# Reshaping a nanobody against an HPr-domain protein, one mutant at a time

The target is an HPr domain-containing protein from Paenibacillaceae, and the binder is a nanobody.

Target sequence: MSGIGTKEIIDINRTASGFESSIVLHAGGRCIDVKSILGLTVTLVRDECYTLEIHGPDEVDAAVALLDAFAAAGLRVRMK
Starting nanobody: EVQLVESGGGLVQAGGSLRLSCVASGISSLSNQMAWYRQPPGNERDWVATIIGESAGYADSVKGRFTVSRDNAKNTLYLQMNSLEPEDTATYYCWDYELWIWGQGTLVTVSS

A model of the two together, with the target as the first chain:
Amino acid sequence: MSGIGTKEIIDINRTASGFESSIVLHAGGRCIDVKSILGLTVTLVRDECYTLEIHGPDEVDAAVALLDAFAAAGLRVRMK
Amino acid sequence: EVQLVESGGGLVQAGGSLRLSCVASGISSLSNQMAWYRQPPGNERDWVATIIGESAGYADSVKGRFTVSRDNAKNTLYLQMNSLEPEDTATYYCWDYELWIWGQGTLVTVSS
């Protein structure tokens, strides 16, 4: 119920890796580099809203793509 | 309670224009992060455009032809669709990333 699977993590990571911008997820006081598959090994649950922080030359495109990728995984995120 | 209601769909000839509206009710202000998706007949729902504040992003297939905008005073999200093509035929939905809700959809049919 609460966690997401490997497919969803891979899809999010692949999406993030296509952008130059820094992409950081704030979850439970931790800062997770979304471009790091190992960093994404933490448990993400569908009943929480996480904060996504994106900075860089393509940050608007990245934010748009990541909102869609997280939504496809059933994860609610808010841009910082 | 909180609802998104799309309108403005209809039948239009190729090359024409339509403006879709998505009115949010039951809330005092539009969410900062909203999107338009569309579902072509017999196909999966596809991303069209997203607005984050006043910044926007678009699917390649609609870039340059479609514009998403907001009117916060009216709690309304818009999609201006220009140079419509038959491939744009779909039911168009607004999506709220913060409230996690869909609208009911509005059908757009583009004839050749």

Everything here about structure and binding is a computer prediction, not a laboratory measurement. Numbering runs sequentially along each chain.

HPr proteins are best known as small phosphate carriers in bacterial sugar uptake. The site on this one joins a helix to a neighboring strand. The helix offers target residues Glu59, Val60, Ala63, Val64, Leu67, Asp68 and Ala71. The strand offers Arg76, Val77, Arg78 and Met79, with Cys49, Gly74 and Leu75 in nearby loops. It is a greasy surface with charges around it and exposed strand backbone.

The starting nanobody meets it with all three CDRs. In CDR1, Gln33 reaches the strand. In CDR2, Thr50, Ile52 and Ser55 face the helix. In CDR3, Tyr97 and Trp100 lie against greasy target residues, while Glu98 pairs with the target's Arg78. Framework residues Tyr37 and Trp47 touch the target's Asp68 and Val64.

Each mutant below is built on the current lead, which changes only when a mutant is predicted to do better.

## Phenylalanine for Gln33, valine for Ile52

This mutant puts phenylalanine in place of Gln33 in CDR1 and valine in place of Ile52 in CDR2. Gln33 rests on the target's Leu67, Arg78 and Met79, and its side chain hydrogen-bonds to the backbone of Val77 and Met79. Ile52 fills a greasy patch formed by the target's Ala63, Val64, Leu67 and Met79.

Predicted affinity annotation for the pair: a large decline from the current lead, so the starting design stays. The model finds no placement it trusts, so there are no new contacts to read. One likely factor is that phenylalanine's side chain cannot make glutamine's hydrogen bonds.

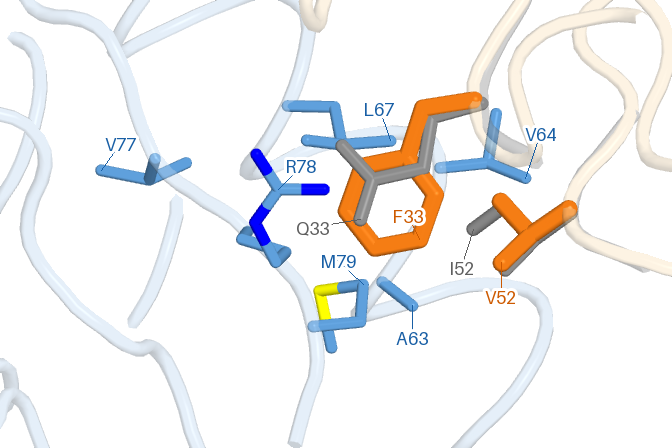
Phenylalanine at 33 and valine at 52 (orange) over the old side chains (gray), laid onto the earlier pose, with target residues Ala63, Val64, Leu67, Val77, Arg78 and Met79 in blue. Only one of the repeated predictions is pictured each time, with dashes for its possible hydrogen bonds; the description keeps to bonds found in a majority of the models.

## Tyrosine for Gln33, tryptophan for Tyr97

Here tyrosine replaces Gln33, and tryptophan replaces Tyr97 in CDR3. Gln33 has the strand contacts just described; Tyr97 sits on the target's Leu67 and Ala71.

The pair is likely, relative to the current lead, strongly detrimental to binding the target, and is not carried forward. Again the model cannot settle the complex. Both new side chains are bulkier than the old ones, which may make them hard to fit, but the contacts cannot confirm it.

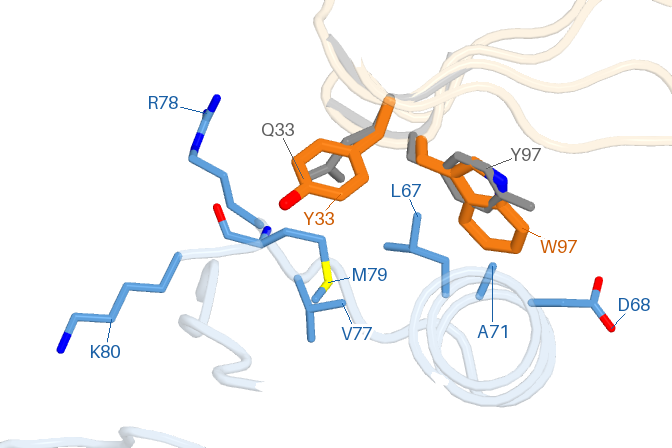
Tyrosine at 33 and tryptophan at 97, laid onto the earlier pose, near target residues Leu67, Asp68, Ala71, Val77, Arg78, Met79 and Lys80.

## Valine for Ile52, proline for Ala56

Valine takes the place of Ile52 again, now with proline in place of Ala56, a CDR2 neighbor that only grazes the target's Val60.

With both swaps in place, the binder is predicted to bind the target much worse, and the current lead stands. Valine keeps only glancing contact with the target's Leu67 and Met79, and Pro56 merely brushes Val64. Valine is one carbon shorter than isoleucine, which probably explains the thinner contact, though proline's share is unknown.

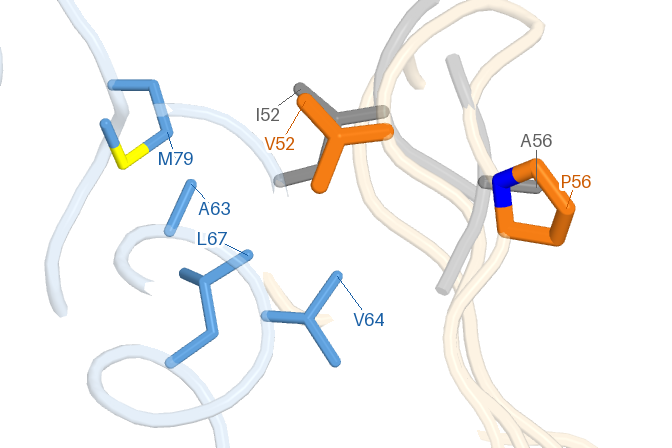
Valine at 52 and proline at 56, with target residues Ala63, Val64, Leu67 and Met79.

## Glycine for Tyr97, tyrosine for Trp100

Both swaps fall in CDR3: glycine in place of Tyr97, tyrosine in place of Trp100. Tyr97 covers the target's Leu67 and Ala71. Trp100 spreads over Ala71, Gly74, Leu75 and Arg76.

This combination is predicted to weaken binding to the target greatly, and it is dropped. Tyr100 rests on the target's Leu75 and Arg76 and hydrogen-bonds to the backbone of Leu75 and Val77, while the binder's Trp95 moves onto Ala71. Gly97 manages only a light touch on Val77. Glycine has no side chain to cover the greasy patch, a likely part of the loss.

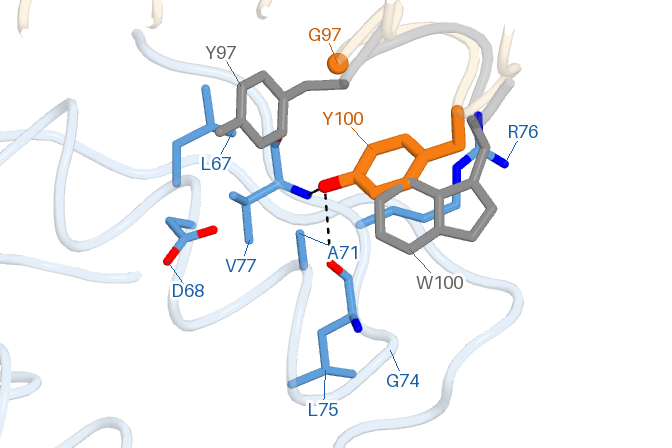
Tyrosine at 100 and glycine at 97, with target residues Leu67, Asp68, Ala71, Gly74, Leu75, Arg76 and Val77.

## Asparagine for Gln33, tyrosine for Trp100

Tyrosine replaces Trp100 once more, this time with Tyr97 intact and asparagine in place of Gln33. The old residues have the strand and loop contacts described above.

Predicted affinity annotation for the pair: an improvement over the current lead. This mutant becomes the new lead. Asn33 still hydrogen-bonds to the backbone of the target's Val77 and Met79 and rests on Leu67. Tyr100 keeps all four of tryptophan's packing partners and adds a hydrogen bond to the backbone of Ala71. Ile52 loses its packing on Val64. Tyrosine's hydroxyl, which lets it pair with backbone while staying aromatic, may help, but the two swaps are not separated.

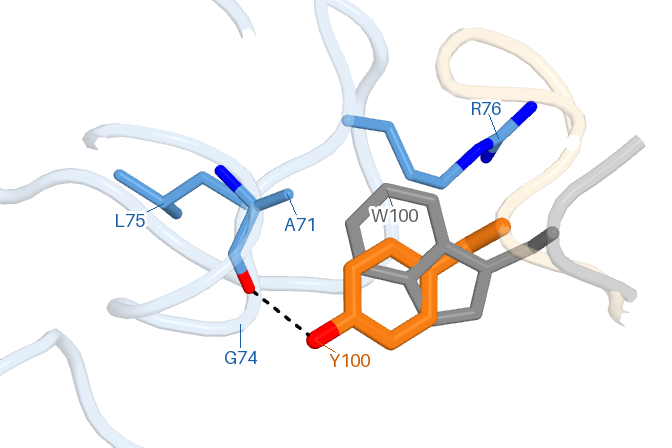
Tyrosine in place of Trp100, with target residues Ala71, Gly74, Leu75 and Arg76.

## Lysine for Ser55, alanine for Gly57

Two CDR2 swaps come next: lysine in place of Ser55 and alanine in place of Gly57. Ser55 barely meets the target's Val60, and Gly57 barely meets Val64.

The pair is likely, relative to the current lead, beneficial for binding the target, and both swaps are carried forward. Lys55 forms a salt bridge with the target's Glu59, while Ala57 makes only light contact with Val60 and Val64. Elsewhere, the binder's Asn32 gains a hydrogen bond to the backbone of Met79, and Tyr97 gains one to Asp68. Opposite charges attract, so lysine beside a glutamate is a plausible contributor, though alanine's part is untested.

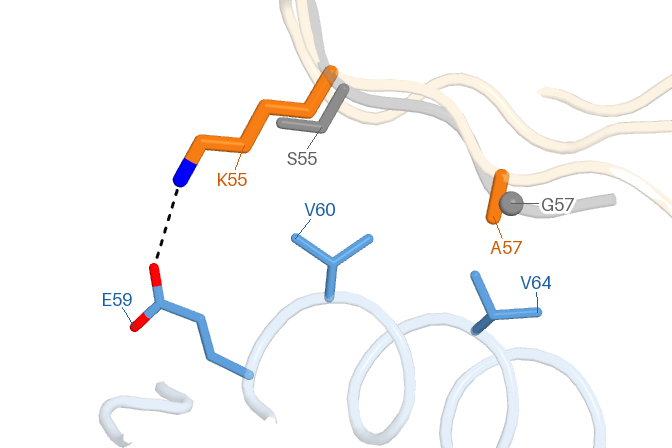
Lysine at 55 and alanine at 57, with target residues Glu59, Val60 and Val64.

## Alanine for Ile52, threonine for Trp95

Alanine replaces Ile52, which now packs against the target's Ala63, Leu67 and Met79. Threonine replaces Trp95 in CDR3, which has only slight contact with Ala71.

With both swaps in place, the binder is predicted to bind the target much worse, so the current lead is kept. No reliable pose emerges. Both replacements are much smaller and leave less greasy surface to bury, a likely handicap here.

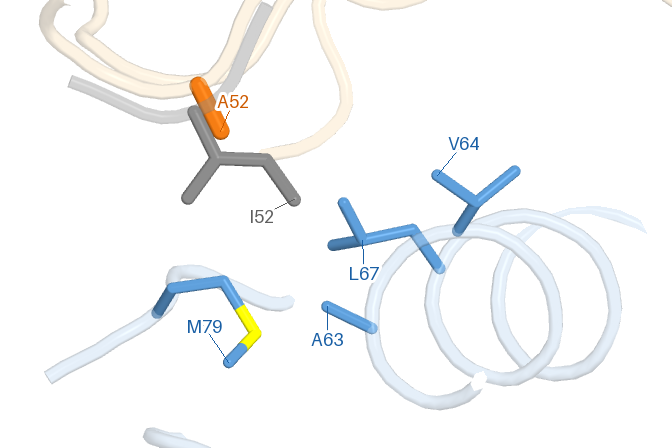
Alanine in place of Ile52, with target residues Ala63, Val64, Leu67 and Met79.

## Threonine for Ile52, glycine for Tyr97

Threonine now stands in for Ile52, and glycine returns in place of Tyr97. That tyrosine covers the target's Leu67 and Ala71 and hydrogen-bonds to Asp68.

The pair is predicted to weaken binding to the target greatly, and neither swap is kept. The model gives no dependable placement. Threonine is more polar than isoleucine and glycine is bare, so both probably give up greasy contact; their separate costs are unknown.

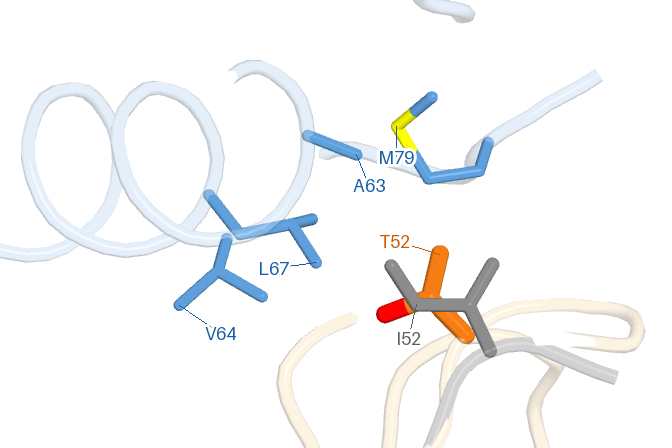
Threonine in place of Ile52, laid onto the earlier pose, with target residues Ala63, Val64, Leu67 and Met79.

## Aspartate for Asn32, glutamine for Asn33

In CDR1, aspartate replaces Asn32 and glutamine returns in place of Asn33. Both asparagines hydrogen-bond to the target's backbone: Asn32 to Met79, Asn33 to Val77 and Met79. Asn33 also rests on Leu67, Arg78 and Met79.

Predicted affinity annotation for the pair: a large decline from the current lead, which remains in place. Asp32 has no lasting contact with the target. Gln33 keeps its two backbone hydrogen bonds but no longer packs on Met79. In CDR3, Tyr97 comes off Ala71, Glu98 no longer packs on Arg78, and Tyr100 trades its bond to the backbone of Ala71 for one to Leu75. The losses are spread out, and the contacts do not show which swap starts them.

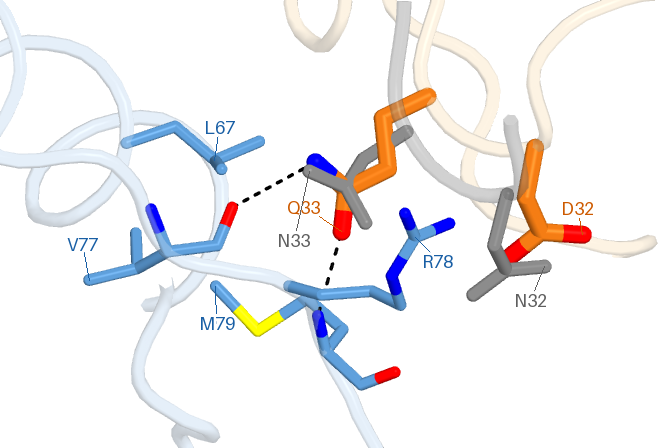
Glutamine at 33 and aspartate at 32, with target residues Leu67, Val77, Arg78 and Met79.

## Threonine for Ser31, valine for Thr50, phenylalanine for Trp95

This mutant carries three swaps: threonine in place of Ser31 in CDR1, valine in place of Thr50 in CDR2, and phenylalanine in place of Trp95 in CDR3. Ser31 has no steady contact, Thr50 packs on the target's Val64, and Trp95 just touches Ala71.

The trio is likely, relative to the current lead, beneficial for binding the target, and becomes the new lead. Val50 stays on Val64, Phe95 now packs properly on Ala71, and Trp47 reaches Asp68. There are costs: Asn32 loses its hydrogen bond, Asn33 loses its bond to Val77 and its packing on Leu67, and the binder's Asp46 sits near the like-charged Asp68. Greasier side chains facing Val64 and Ala71 may outweigh these, but no single swap can take the credit.

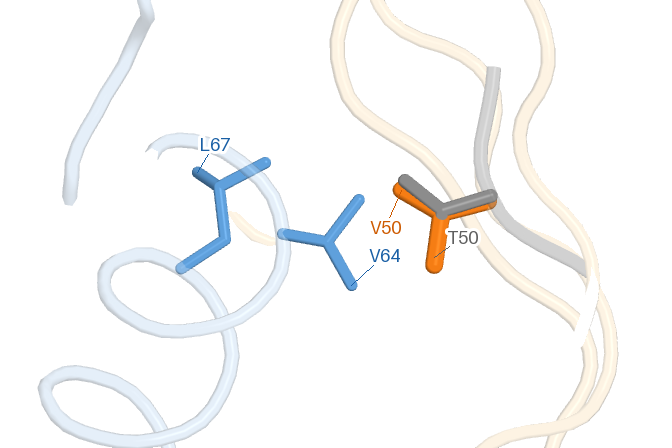
Valine in place of Thr50, with target residues Val64 and Leu67.

## Threonine for Val50, phenylalanine for Tyr100

Threonine returns in place of Val50, and phenylalanine replaces Tyr100, which packs on the target's Ala71, Gly74, Leu75 and Arg76 and hydrogen-bonds to the backbone of Ala71.

With both swaps in place, the binder is predicted to bind the target much worse, and the current lead holds. Thr50 still packs on Val64, and Phe100 keeps all four packing partners but not the hydrogen bond. Trp47 also comes off Asp68, and Asp46 moves away from it. Phenylalanine lacks the hydroxyl, so the lost bond is a reasonable suspect, with threonine's effect mixed in.

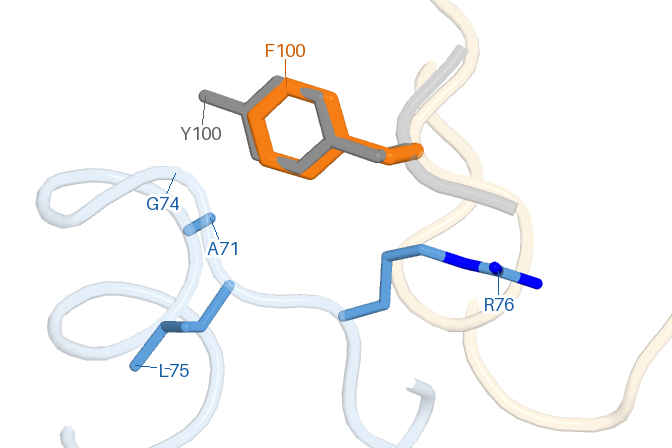
Phenylalanine in place of Tyr100, with target residues Ala71, Gly74, Leu75 and Arg76.

## Valine for Ile52, asparagine for Phe95

Valine is tried again in place of Ile52, alongside asparagine in place of Phe95. Ile52 packs on the target's Ala63, Leu67 and Met79, Phe95 on Ala71.

The pair is predicted to weaken binding to the target greatly, and it is set aside. Val52 only skims Leu67 and Met79, and Asn95 holds no steady contact. Trp47 loses Asp68, and Tyr100 loses its packing on Leu75. A shorter side chain and a polar one both suit a greasy surface poorly, which probably contributes.

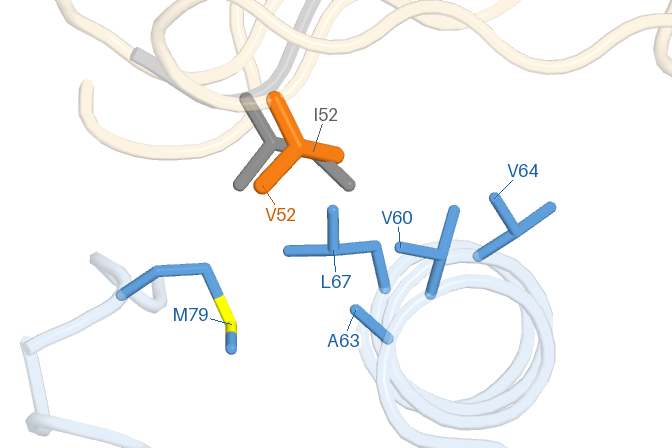
Valine in place of Ile52, with target residues Val60, Ala63, Val64, Leu67 and Met79.

## Tryptophan for Val50, leucine for Tyr97, tyrosine for Glu98

Three swaps arrive together: tryptophan for Val50, leucine for Tyr97 and tyrosine for Glu98. Tyr97 packs on the target's Leu67 and Ala71, and its backbone bonds to that of Val77. Glu98 forms a salt bridge with Arg78, packs on it, and makes backbone hydrogen bonds to Arg76 and Val77.

Predicted affinity annotation for the trio: a large decline from the current lead, which is unchanged. The model offers no pose worth reading. Tyrosine has no negative charge to pair with Arg78, a likely loss among several possible ones.

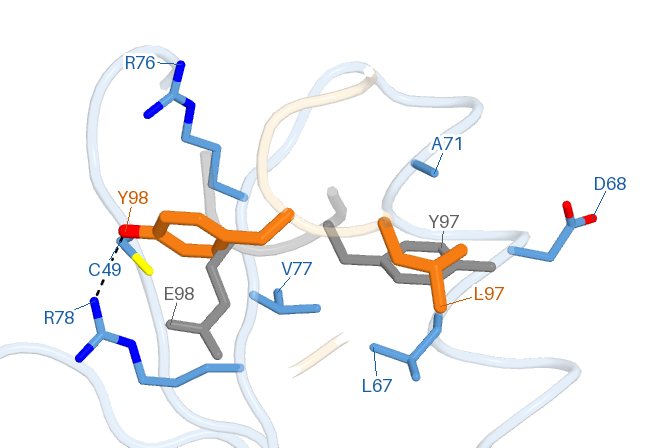
Tyrosine at 98 and leucine at 97, with target residues Cys49, Leu67, Asp68, Ala71, Arg76, Val77 and Arg78.

## Proline for Lys55, arginine for Tyr97

Proline replaces Lys55, which holds the salt bridge to the target's Glu59, and arginine replaces Tyr97 on its greasy patch.

The pair is likely, relative to the current lead, strongly detrimental to binding the target, and goes no further. The complex is not modelled with confidence. Proline cannot form the salt bridge, and arginine brings a charge to a greasy spot; either could hurt.

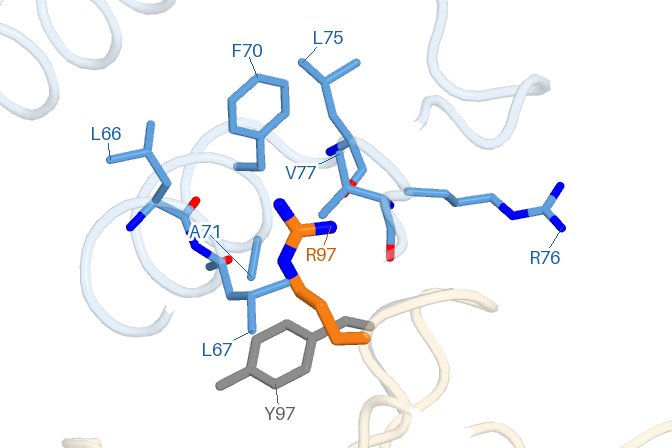
Arginine in place of Tyr97, laid onto the earlier pose, with target residues Leu66, Leu67, Phe70, Ala71, Leu75, Arg76 and Val77.

## Lysine for Ala57, tryptophan for Phe95, phenylalanine for Tyr100

Lysine replaces Ala57, a residue that lightly touches the target's Val60 and Val64. Tryptophan returns in place of Phe95, and phenylalanine again replaces Tyr100.

With all three in place, the binder is predicted to bind the target much worse, so the lead does not change. Lys57 gains a salt bridge with Asp61 and packs on Val64, and Asn33 regains Leu67. But Trp95 only grazes Ala71, Phe100 lacks the hydrogen bond to Ala71's backbone, and Trp47 leaves Asp68. The new salt bridge apparently does not make up for the other changes.

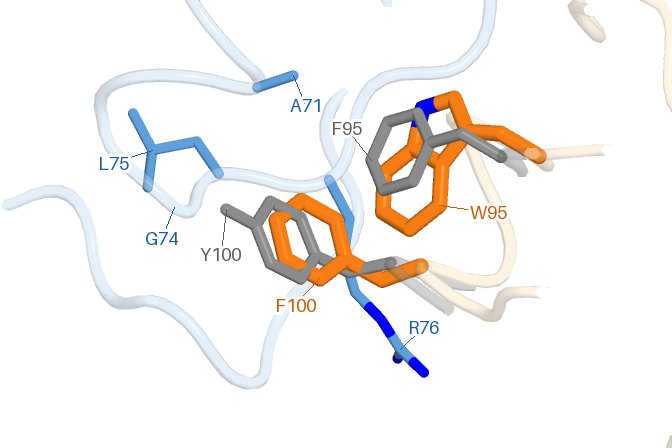
Phenylalanine at 100 and tryptophan at 95, with target residues Ala71, Gly74, Leu75 and Arg76.

## Valine for Leu99, isoleucine for Tyr100

Valine replaces Leu99, which barely contacts the target's Arg76, and isoleucine replaces Tyr100.

The pair is predicted to weaken binding to the target greatly, and the current lead survives. Val99 touches Arg76 as lightly as leucine did. Ile100 keeps tyrosine's packing but not its hydrogen bond, while Trp47 loses Asp68 and Ile52 loses Ala63. Isoleucine has no polar group to replace the hydroxyl, a likely part of the drop.

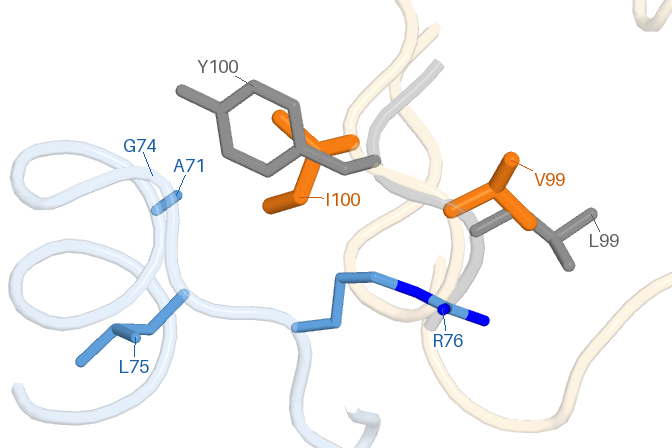
Isoleucine at 100 and valine at 99, with target residues Ala71, Gly74, Leu75 and Arg76.

## Histidine for Ile52, tyrosine for Glu98, glutamate for Leu99

Histidine takes over from Ile52, tyrosine from Glu98, and glutamate from Leu99, which shifts the negative charge one place along CDR3.

Predicted affinity annotation for the trio: a large decline from the current lead, which stays. No trustworthy pose appears, so whether Glu99 could reach the target's Arg78 is unknown. Polar histidine is probably a poor match for isoleucine's greasy patch.

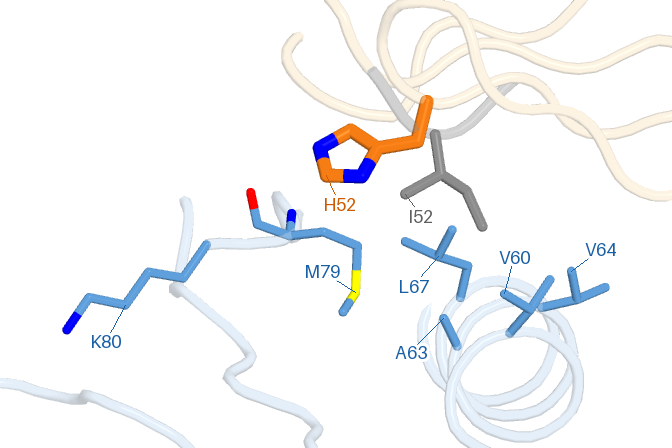
Histidine in place of Ile52, laid onto the earlier pose, with target residues Val60, Ala63, Val64, Leu67, Met79 and Lys80.

## Isoleucine for Val50, proline for Tyr97 and Glu98

Isoleucine replaces Val50 on the target's Val64, and prolines replace both Tyr97 and Glu98, whose backbones bond to the target's strand.

The trio is likely, relative to the current lead, strongly detrimental to binding the target, and is rejected. The model fails to place it convincingly. Proline's backbone has no N–H to offer a hydrogen bond, and the side chains of Tyr97 and Glu98 are gone too, so the prolines are the likelier problem.

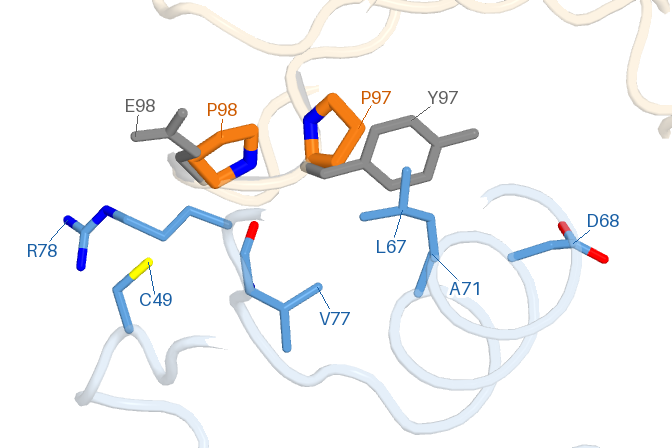
Prolines at 97 and 98, laid onto the earlier pose, with target residues Cys49, Leu67, Asp68, Ala71, Val77 and Arg78.

## Leucine for Asn33, leucine for Ile52, valine for Glu98

Leucine replaces both Asn33 and Ile52, and valine replaces Glu98. Asn33 packs on the target's Arg78 and Met79 and hydrogen-bonds to Met79's backbone; Ile52 and Glu98 have the contacts already described.

With these swaps in place, the binder is predicted to bind the target much worse, and the lead is kept. No firm pose comes out. Leucine at 33 and valine at 98 cannot replace the hydrogen bond and the salt bridge, which probably matters, though the three effects are tangled.

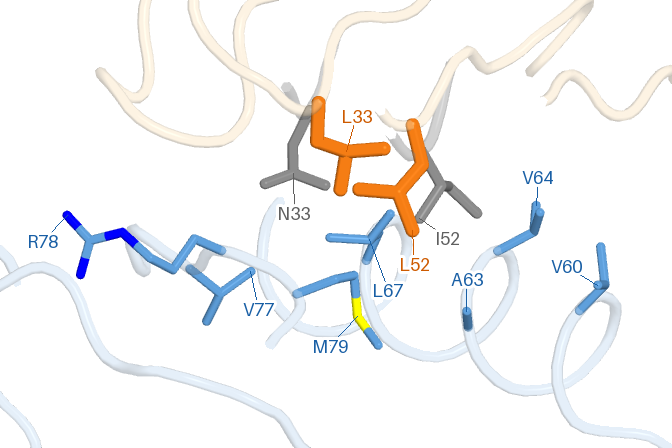
Leucines at 52 and 33, laid onto the earlier pose, with target residues Val60, Ala63, Val64, Leu67, Val77, Arg78 and Met79.

## The final design

The overall best is the mutant that brought in Thr31, Val50 and Phe95, on top of Asn33, Tyr100, Lys55 and Ala57. It is predicted to bind far better than the starting nanobody, through an interface modelled with confidence.

Final nanobody: EVQLVESGGGLVQAGGSLRLSCVASGISSLTNNMAWYRQPPGNERDWVAVIIGEKAAYADSVKGRFTVSRDNAKNTLYLQMNSLEPEDTATYYCFDYELYIWGQGTLVTVSS

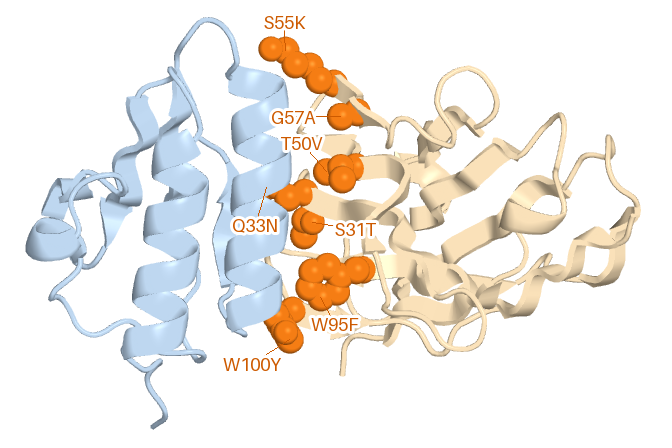
The whole final complex, target in pale blue and binder in pale orange, with side chains that differ from the start as orange spheres.

## What this target wants from a binder

The predictions favor a greasy center with polar contacts around it. Binder position 52 faces the target's Ala63, Leu67 and Met79, and isoleucine is favored there: valine, alanine, threonine, histidine and leucine all appear in much weaker mutants, though always with other swaps. Position 97 favors tyrosine over Leu67 and Ala71, with the same caveat. Position 95 favors phenylalanine against Ala71, and position 50 a modest greasy residue such as valine against Val64.

The strand and its neighboring loop ask for polarity. Position 33 favors a compact polar side chain, asparagine, that can bond to the strand's backbone. Position 100 favors tyrosine, which is aromatic and can also hydrogen-bond; phenylalanine and isoleucine keep the packing but lose that bond, each time in a much weaker mutant.

Charge should be matched to its partner. Glutamate at 98 suits the target's Arg78, and lysine at 55 suits Glu59. An extra salt bridge, like the one from Lys57 to Asp61, is no guarantee of a gain.

What to avoid, then, is trimming or adding polarity at 52, baring or charging 97, removing the negative charge at 98, and placing proline where CDR3 runs along the strand. Since every mutant combined swaps, these are leanings to test one at a time.